# Edits to an 87-residue minibinder against N-alpha-acetyl-L-2,4-diaminobutyric acid deacetylase

The target is N-alpha-acetyl-L-2,4-diaminobutyric acid deacetylase from Pseudomonadota.

Target sequence: MTNRNKHDLFEIGGQTVAPGETSDIAIPISDLPAGMQANMEIRILHGKRAGPTIFVSAAIHGDEIIGTEVIRRVMKKLNPARMAGTVIFVPVVNMFGFINHSRYLPDRRDLNRSFPGTEKGSLASQLANVFSTEIIDRCSLGIDIHSAAQHRYNLPQIRIASGNRDLKELALEFGPPVVIEADLRPGSLRAIARDAGVDMLLMEAGEALRFDEFSVLTGVNGILRVLKKLEMIDTKRLGKRGAPPAQATRTVWLRSTRGGICRMISPSGSKVHKGDMVACISDIFGDGEEEILSPVDGIVIGHSNLPVVNQGDALLHIAEVRIFDTVEERLGQIEDAITSNQLLDEDEVI

Starting binder sequence: MTLEEIKEKSEKYPNLKGFYEVMKMLLLWLYYQGSDDYDDETLRKASTSFFVNSYGLKENPEESPEYKELIESGLAEDFFELMKKIL

Every structure and every binding outcome below was computed; nothing here was measured.

## Y32I + K58N

This variant joined Y32I, in the binder's helix 2, with K58N, in the loop after helix 3. It scored far below the starting design, a large predicted loss, so the starting design remained the best design so far.

Binder Y32 had lain against a broad patch of the target: G175, R241, G242, A243, P244 and P245. I32 kept only light contact with part of that area. K58 had paired its positive charge with target E207 while resting on N305; N58 has no charge to offer E207 and only grazed N305. The likely reason is the joint loss of a wide aromatic surface and a salt bridge, though the two edits were not separated.

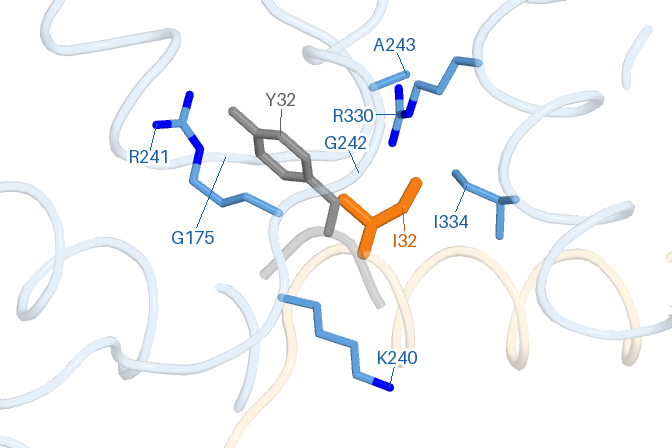
Close-up of Y32I, with the old side chain in gray, the new one in orange and target residues G175, K240, R241, G242, A243, R330 and I334 in blue. The close-ups each come from a single predicted structure, whose polar contacts are dashed; the discussion ignores those that don't recur across predictions.

## K24R + D37Q + G56P

Three edits were made to the starting design: K24R in helix 2, D37Q in the loop after it, and G56P just past helix 3. The predicted loss was large, and the starting design stayed in place.

K24 had packed on target L331 and formed a salt bridge with E335. R24 instead packed on P267 and reached the backbone of S268, because the whole binder was placed differently. D37 gave up a salt bridge with target K77, and Q37 made only slight contact with R237 and G239. P56 had no lasting contact. Proline restricts the backbone more than glycine does, which may have contributed to the new placement, but the contacts cannot divide the blame among the three edits.

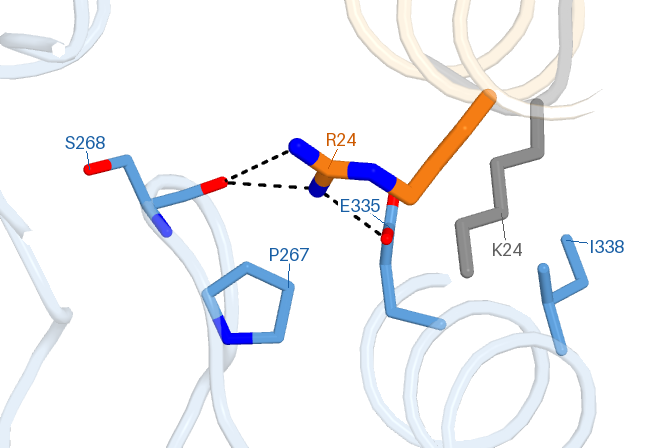
Close-up of K24R, with the old binder laid onto the new pose and target residues P267, S268, E335 and I338 shown.

## K24L + Y32E

Both edits fell in helix 2 of the starting design: K24L and Y32E. The variant ranked higher, a plain predicted gain, and became the best design so far.

L24 still packed on target L331 but could no longer pair with E335. E32 gave up the broad packing of Y32 and formed a salt bridge with target R330. Nearby, the backbone of binder G34 gained a hydrogen bond with the backbone of G239. An acid facing an arginine is a sound charge match, and that probably helped offset the lost contacts. How much came from L24 and how much from E32 was not resolved.

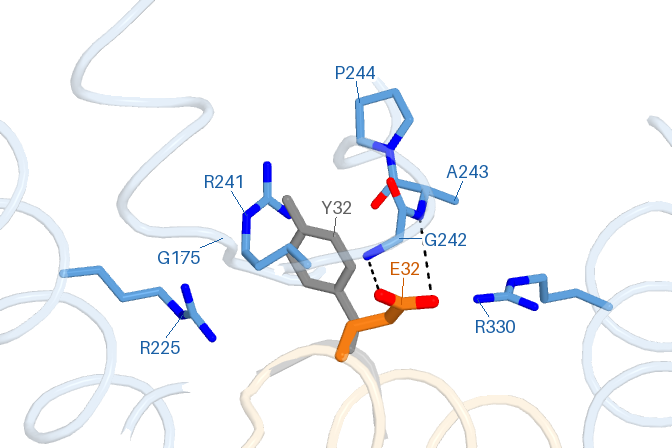
Close-up of Y32E, with target residues G175, R225, R241, G242, A243, P244 and R330 shown.

## K17R + L28K

The next variant carried K17R, in the loop before helix 2, and L28K, inside helix 2. It was predicted to diminish binding strongly, and the L24/E32 design was carried forward.

K17 had made no lasting contact. R17 packed on target I265 but sat near R263, another positive charge. L28 had packed on R330 and I334; K28 touched more residues, adding V327 and L331, yet brought its own positive charge towards R330. Like charges at both sites offer a plausible reason for the drop. Elsewhere, binder L30 lost its packing on F214 and W29 shifted from L155 to L217 and T218.

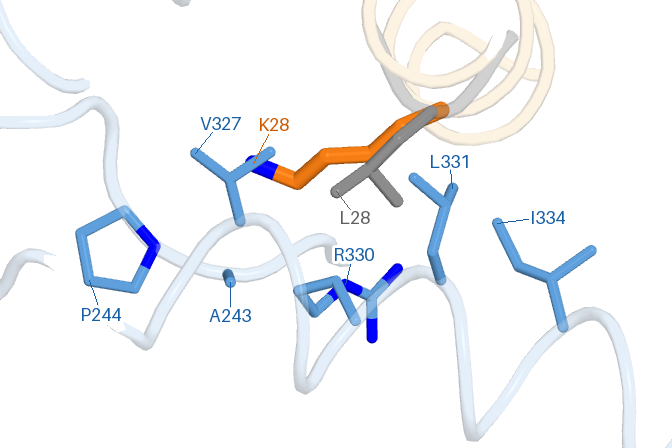
Close-up of L28K, with target residues A243, P244, V327, R330, L331 and I334 shown.

## K7A + S49N

Here K7A in helix 1 was combined with S49N in helix 3. The variant ranked far lower, and the best design so far did not change.

K7 had only brushed target E328. S49 had been more involved, packing on D212 and making a side-chain hydrogen bond to the backbone of E213. The model did not settle on a trustworthy placement for this variant, so its new contacts cannot be read. Asparagine is larger than serine and may have fitted less well beside D212 and E213, but that remains a guess.

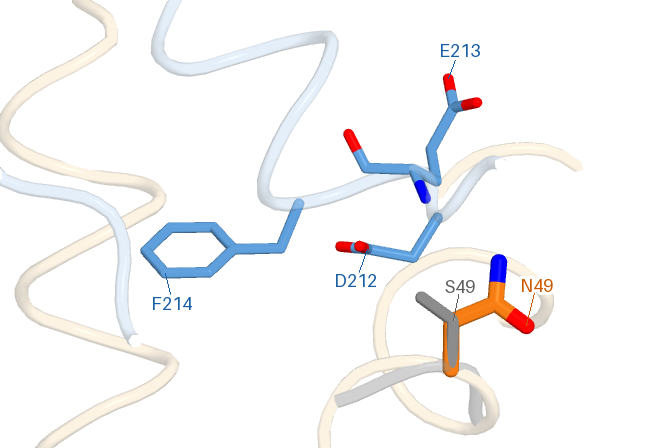
Close-up of S49N, with the variant laid onto the earlier design's pose and target residues D212, E213 and F214 shown.

## L28E + L30I + E32Y

Three helix 2 edits came together: L28E, L30I and E32Y, the last restoring the starting residue. This variant scored above its parent, a plain predicted gain, and became the best design so far.

E28 replaced the packing of L28 on R330 with salt bridges to target K271 and R330, while still packing on I334. Y32 covered G242, A243, R330, Q333 and I334, and its side chain hydrogen-bonded to Q333 and to the backbone of R330. I30 lost the contact L30 had made with F214. M25 gained packing on L155, P177 and G269, while Q33 lost hydrogen bonds to T218 and N221. The simplest inference is that the acid at 28 now answered the positive charges, leaving position 32 free for an aromatic ring.

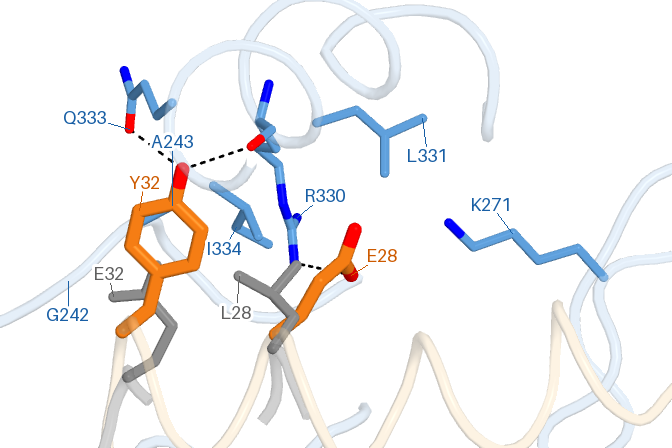
Close-up of E32Y and L28E, with target residues G242, A243, K271, R330, L331, Q333 and I334 shown.

## M25H + L26V

This variant changed two neighbours in helix 2, M25H and L26V. A large predicted loss followed, and the parent was retained.

M25 had packed on target L155, P177, G269 and I299, and L26 had packed on F214. The model gave no dependable arrangement for the variant, so there are no new contacts to compare. Histidine is more polar than methionine and valine is smaller than leucine; either change could have weakened these largely nonpolar contacts, and their effects were not isolated.

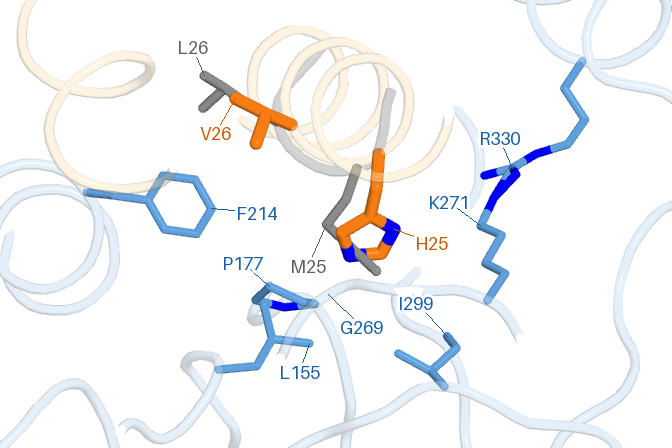
Close-up of M25H and L26V, with target residues L155, P177, F214, G269, K271, I299 and R330 shown.

## E28Y + K58Y + K85Y

Tyrosine was placed at three sites: E28Y in helix 2, K58Y in the loop after helix 3 and K85Y in helix 5. The variant ranked far lower, leaving the best design so far as it was.

Y28 hydrogen-bonded to the backbone of target A243 and P244 but lost the salt bridges to K271 and R330. Y58 formed a hydrogen bond to R210 in place of K58's salt bridge with E207. Y85 packed on I338 and Q342, while the backbone hydrogen bond from position 85 to N341 disappeared. A new salt bridge between binder K45 and target E213 did not rescue the prediction. Loss of charge pairing at 28 and 58 is a reasonable explanation, with the share of each edit unknown.

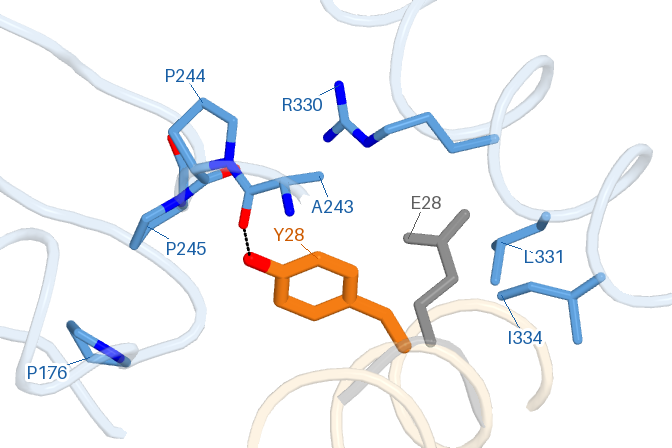
Close-up of E28Y, with target residues P176, A243, P244, P245, R330, L331 and I334 shown.

## E28K + S49T

E28K, in helix 2, was paired with S49T, in helix 3. Predicted binding fell heavily, and the design with E28 and S49 was carried on.

K28 reversed the charge that had faced target K271 and R330, and it made only slight contact with L331. T49 still packed on D212 and hydrogen-bonded to the backbone of F214, but no longer to that of E213. M25 also lost packing on L155 and G269. Charge repulsion around position 28 is the likelier cause, although the threonine may have added to the loss.

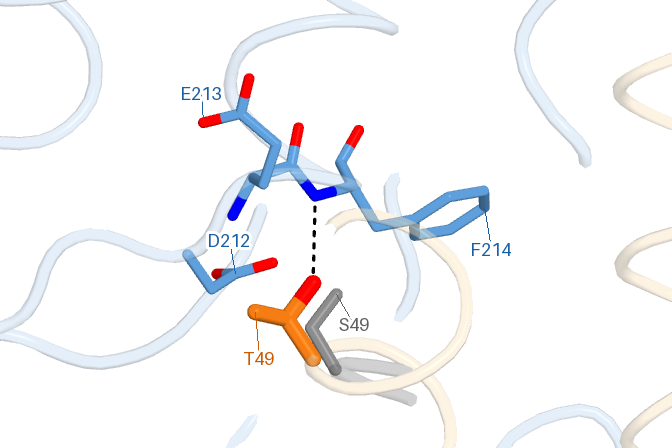
Close-up of S49T, with target residues D212, E213 and F214 shown.

## Q33F + L70A

The edits were Q33F, at the end of helix 2, and L70A, in helix 4. The variant was predicted to boost binding, a plain gain, and it became the best design so far.

Q33 had packed on target G175, and its side chain had hydrogen-bonded to the backbone of A243. F33 gave up that bond but packed on both G175 and P245, while its backbone kept a hydrogen bond to N221 and lost one to R225. Neither L70 nor A70 had a lasting target contact. Phenylalanine suits a nonpolar surface such as P245, so it may account for the gain, but L70A was never tested alone. Nearby, V22 gained packing on S270, and the backbone of Y31 bonded to that of K240.

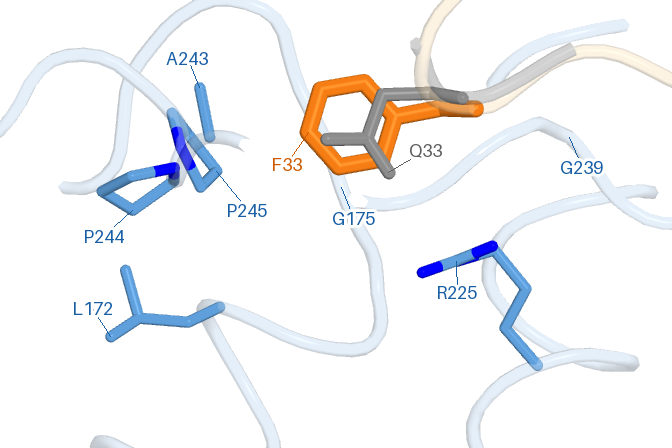
Close-up of Q33F, with target residues L172, G175, R225, G239, A243, P244 and P245 shown.

## Y32F + G56S

This variant removed the hydroxyl of Y32 with Y32F and replaced a loop glycine with G56S. It scored far below its parent, which was therefore kept.

F32 still packed on target G242, R330 and Q333 but lost the hydrogen bonds to Q333 and to the backbone of R330, along with contact to A243 and I334. S56 packed on N305, which G56 had only grazed. The neighbouring K58 lost its salt bridge with E207, and Y31 lost its backbone bond to K240. The missing hydroxyl could have mattered, as could the disturbance near 56; this pair cannot tell them apart.

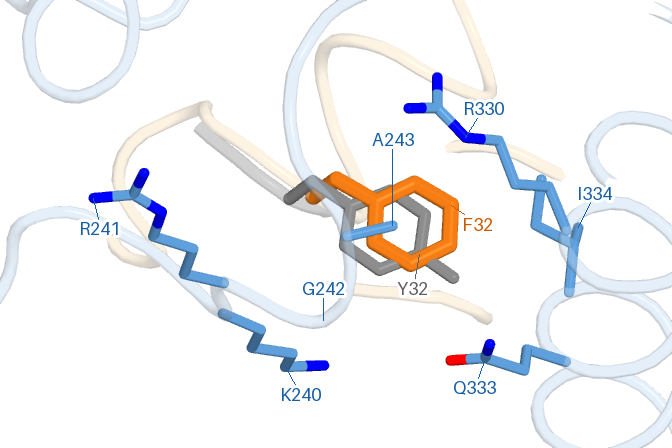
Close-up of Y32F, with target residues K240, R241, G242, A243, R330, Q333 and I334 shown.

## L27T + E28M

Two adjacent helix 2 residues were altered, L27T and E28M. The predicted loss was again large, and neither edit was carried forward.

L27 had made only light contact with target I334. E28 had a salt bridge with R330 and packed on I334. No reliable placement emerged for the variant, so what T27 and M28 would touch is unknown. Methionine cannot replace the negative charge opposite R330, which is a likely part of the problem, while the effect of L27T remains unclear.

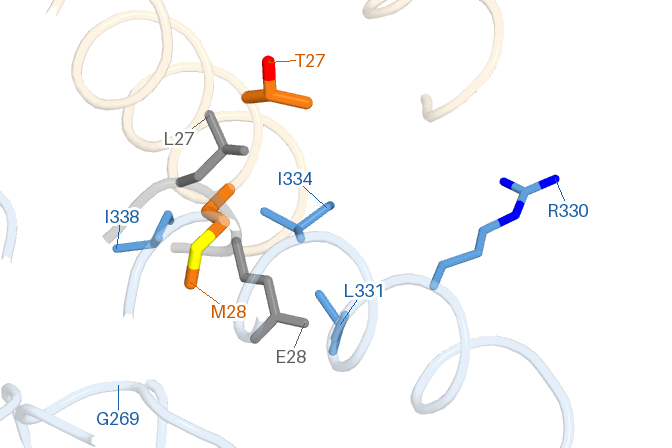
Close-up of E28M and L27T, with target residues G269, R330, L331, I334 and I338 shown.

## M25Q + F33Q + K58S

The variant combined M25Q and F33Q in helix 2 with K58S in the following loop region. It ranked far lower, and the F33 design stayed the best design so far.

Q25 only skimmed target G269 and K271, where M25 had packed on L155, P177, G269 and I299. Q33 recovered a side-chain hydrogen bond to the backbone of A243 but lost packing on P245. S58 made no lasting contact, ending the salt bridge with E207. An earlier best design had carried Q33, so the size of this drop probably owes much to replacing nonpolar M25 and charged K58.

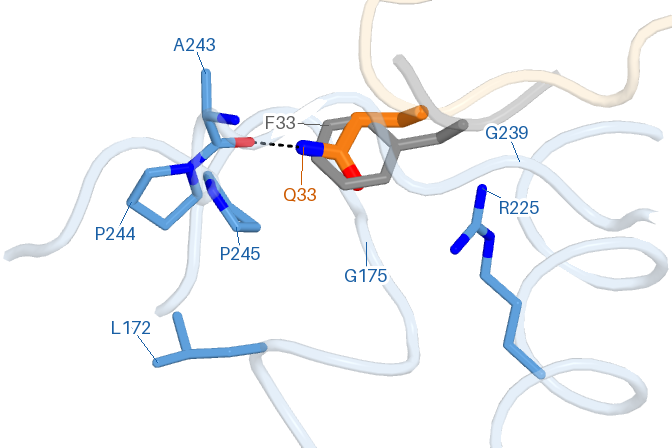
Close-up of F33Q, with target residues L172, G175, R225, G239, A243, P244 and P245 shown.

## F33H + S35Q + Y38L

F33H, at the end of helix 2, was joined by S35Q and Y38L in the loop that follows. The result was a plain predicted loss, and the parent was retained.

H33 still packed on target G175 and P245, so its contacts alone do not explain the result. Q35 kept a hydrogen bond to N221 but lost the one S35 had made to the backbone of R237. L38 lost both the packing of Y38 on L217 and its hydrogen bond to N221. The loss of polar contacts in the loop is a plausible reason, with histidine's contribution unresolved.

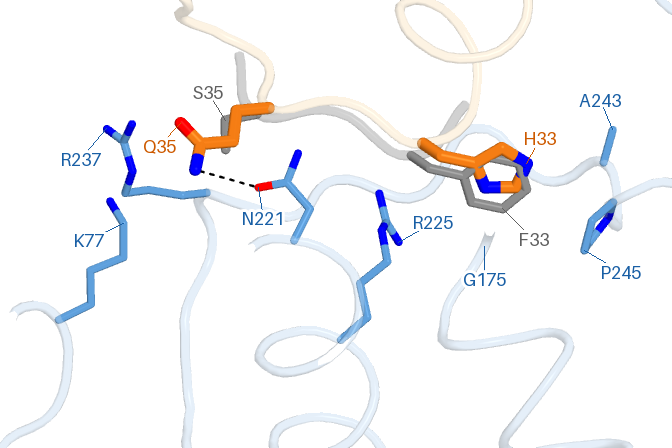
Close-up of F33H and S35Q, with target residues K77, G175, N221, R225, R237, A243 and P245 shown.

## Y32F + Y55F

This variant took the hydroxyl from two tyrosines, Y32F in helix 2 and Y55F at the end of helix 3. It scored level with its parent, with no clear predicted change, so the best design so far was left alone.

F32 lost the hydrogen bonds to target Q333 and to the backbone of R330, yet packed on R241, A243, R330, Q333 and I334. F55 packed on P267 just as Y55 had. The retained aromatic packing probably compensated for the lost polar contacts. This also suggests that Y32F was not enough, by itself, to explain the large loss seen beside G56S.

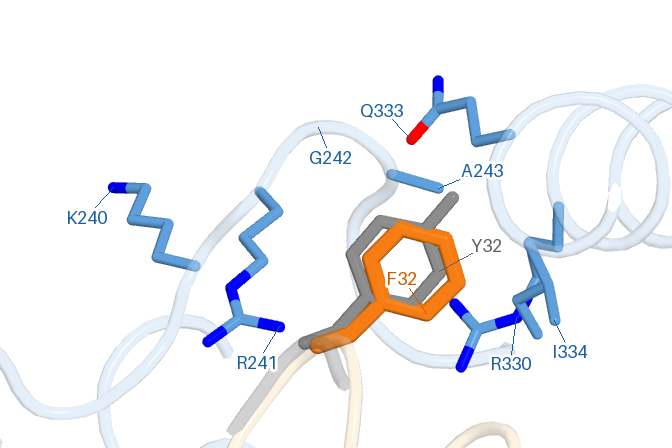
Close-up of Y32F, with target residues K240, R241, G242, A243, R330, Q333 and I334 shown.

## E21K + W29Y

The last variant changed E21K and W29Y, both in helix 2. It was predicted to bind far less well, and its parent was kept.

E21 had hydrogen-bonded through its side chain to the backbone of target K271; K21 packed on S270 instead. W29 had bonded to the backbone of G175 and packed on F214, L217, T218 and N221. Y29 moved to L155, P177, F214 and G269, bonding to the backbone of G269, as the binder shifted. A lysine near K271 adds like charge, and tyrosine has a smaller ring system than tryptophan. Either could have contributed.

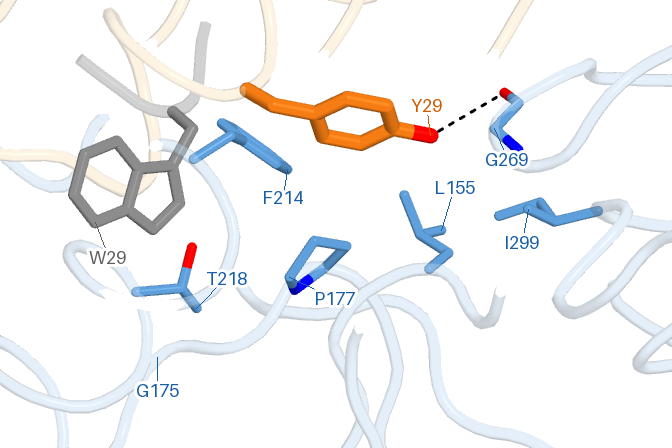
Close-up of W29Y, with target residues L155, G175, P177, F214, T218, G269 and I299 shown.

## The overall best design

The overall best was the design reached with Q33F + L70A. It differed from the start by K24L, L28E, L30I, Q33F and L70A, with Y32 back in its original form, and it ranked far above the starting design by prediction.

Final binder sequence: MTLEEIKEKSEKYPNLKGFYEVMLMLLEWIYYFGSDDYDDETLRKASTSFFVNSYGLKENPEESPEYKEAIESGLAEDFFELMKKIL

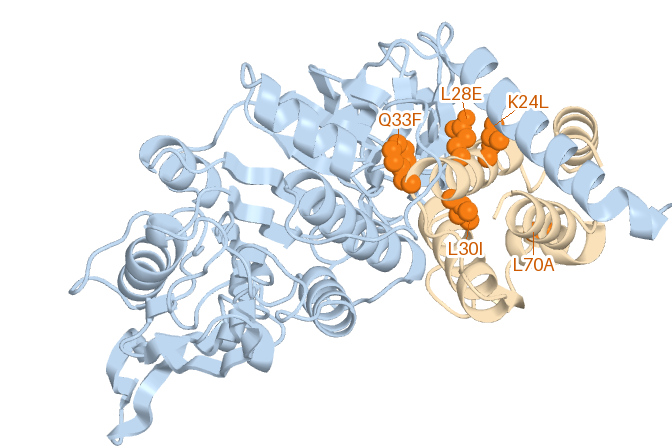
The whole final complex, with the target in pale blue, the binder in pale orange and the side chains that differ from the start as orange spheres.

## What this target wants from a binder

The predictions favor a binder whose helix 2 carries most of the interface. Position 28 favors an acid facing target R330 and K271: lysine, tyrosine and methionine all accompanied large losses there, though always with other edits. Position 32 favors a broad aromatic residue. Tyrosine and phenylalanine could score alike, isoleucine fared badly in combination, and glutamate served only before E28 was present.

Position 25 favors a nonpolar side chain against L155, P177, G269 and I299; histidine and glutamine both appeared in much weaker variants. Position 33 favors phenylalanine near G175 and P245, with some doubt because L70A arrived alongside it. W29 is best left as tryptophan, on the evidence of one combined variant.

Outside helix 2, the predictions favor lysine at 58, opposite E207, since asparagine, tyrosine and serine all came with large losses. They also favor the small serine at 49 and glycine at 56, again without isolated tests. The main things to avoid are added positive charge near R330 and K271, polar replacements at 25, and loss of the charge pair at 58.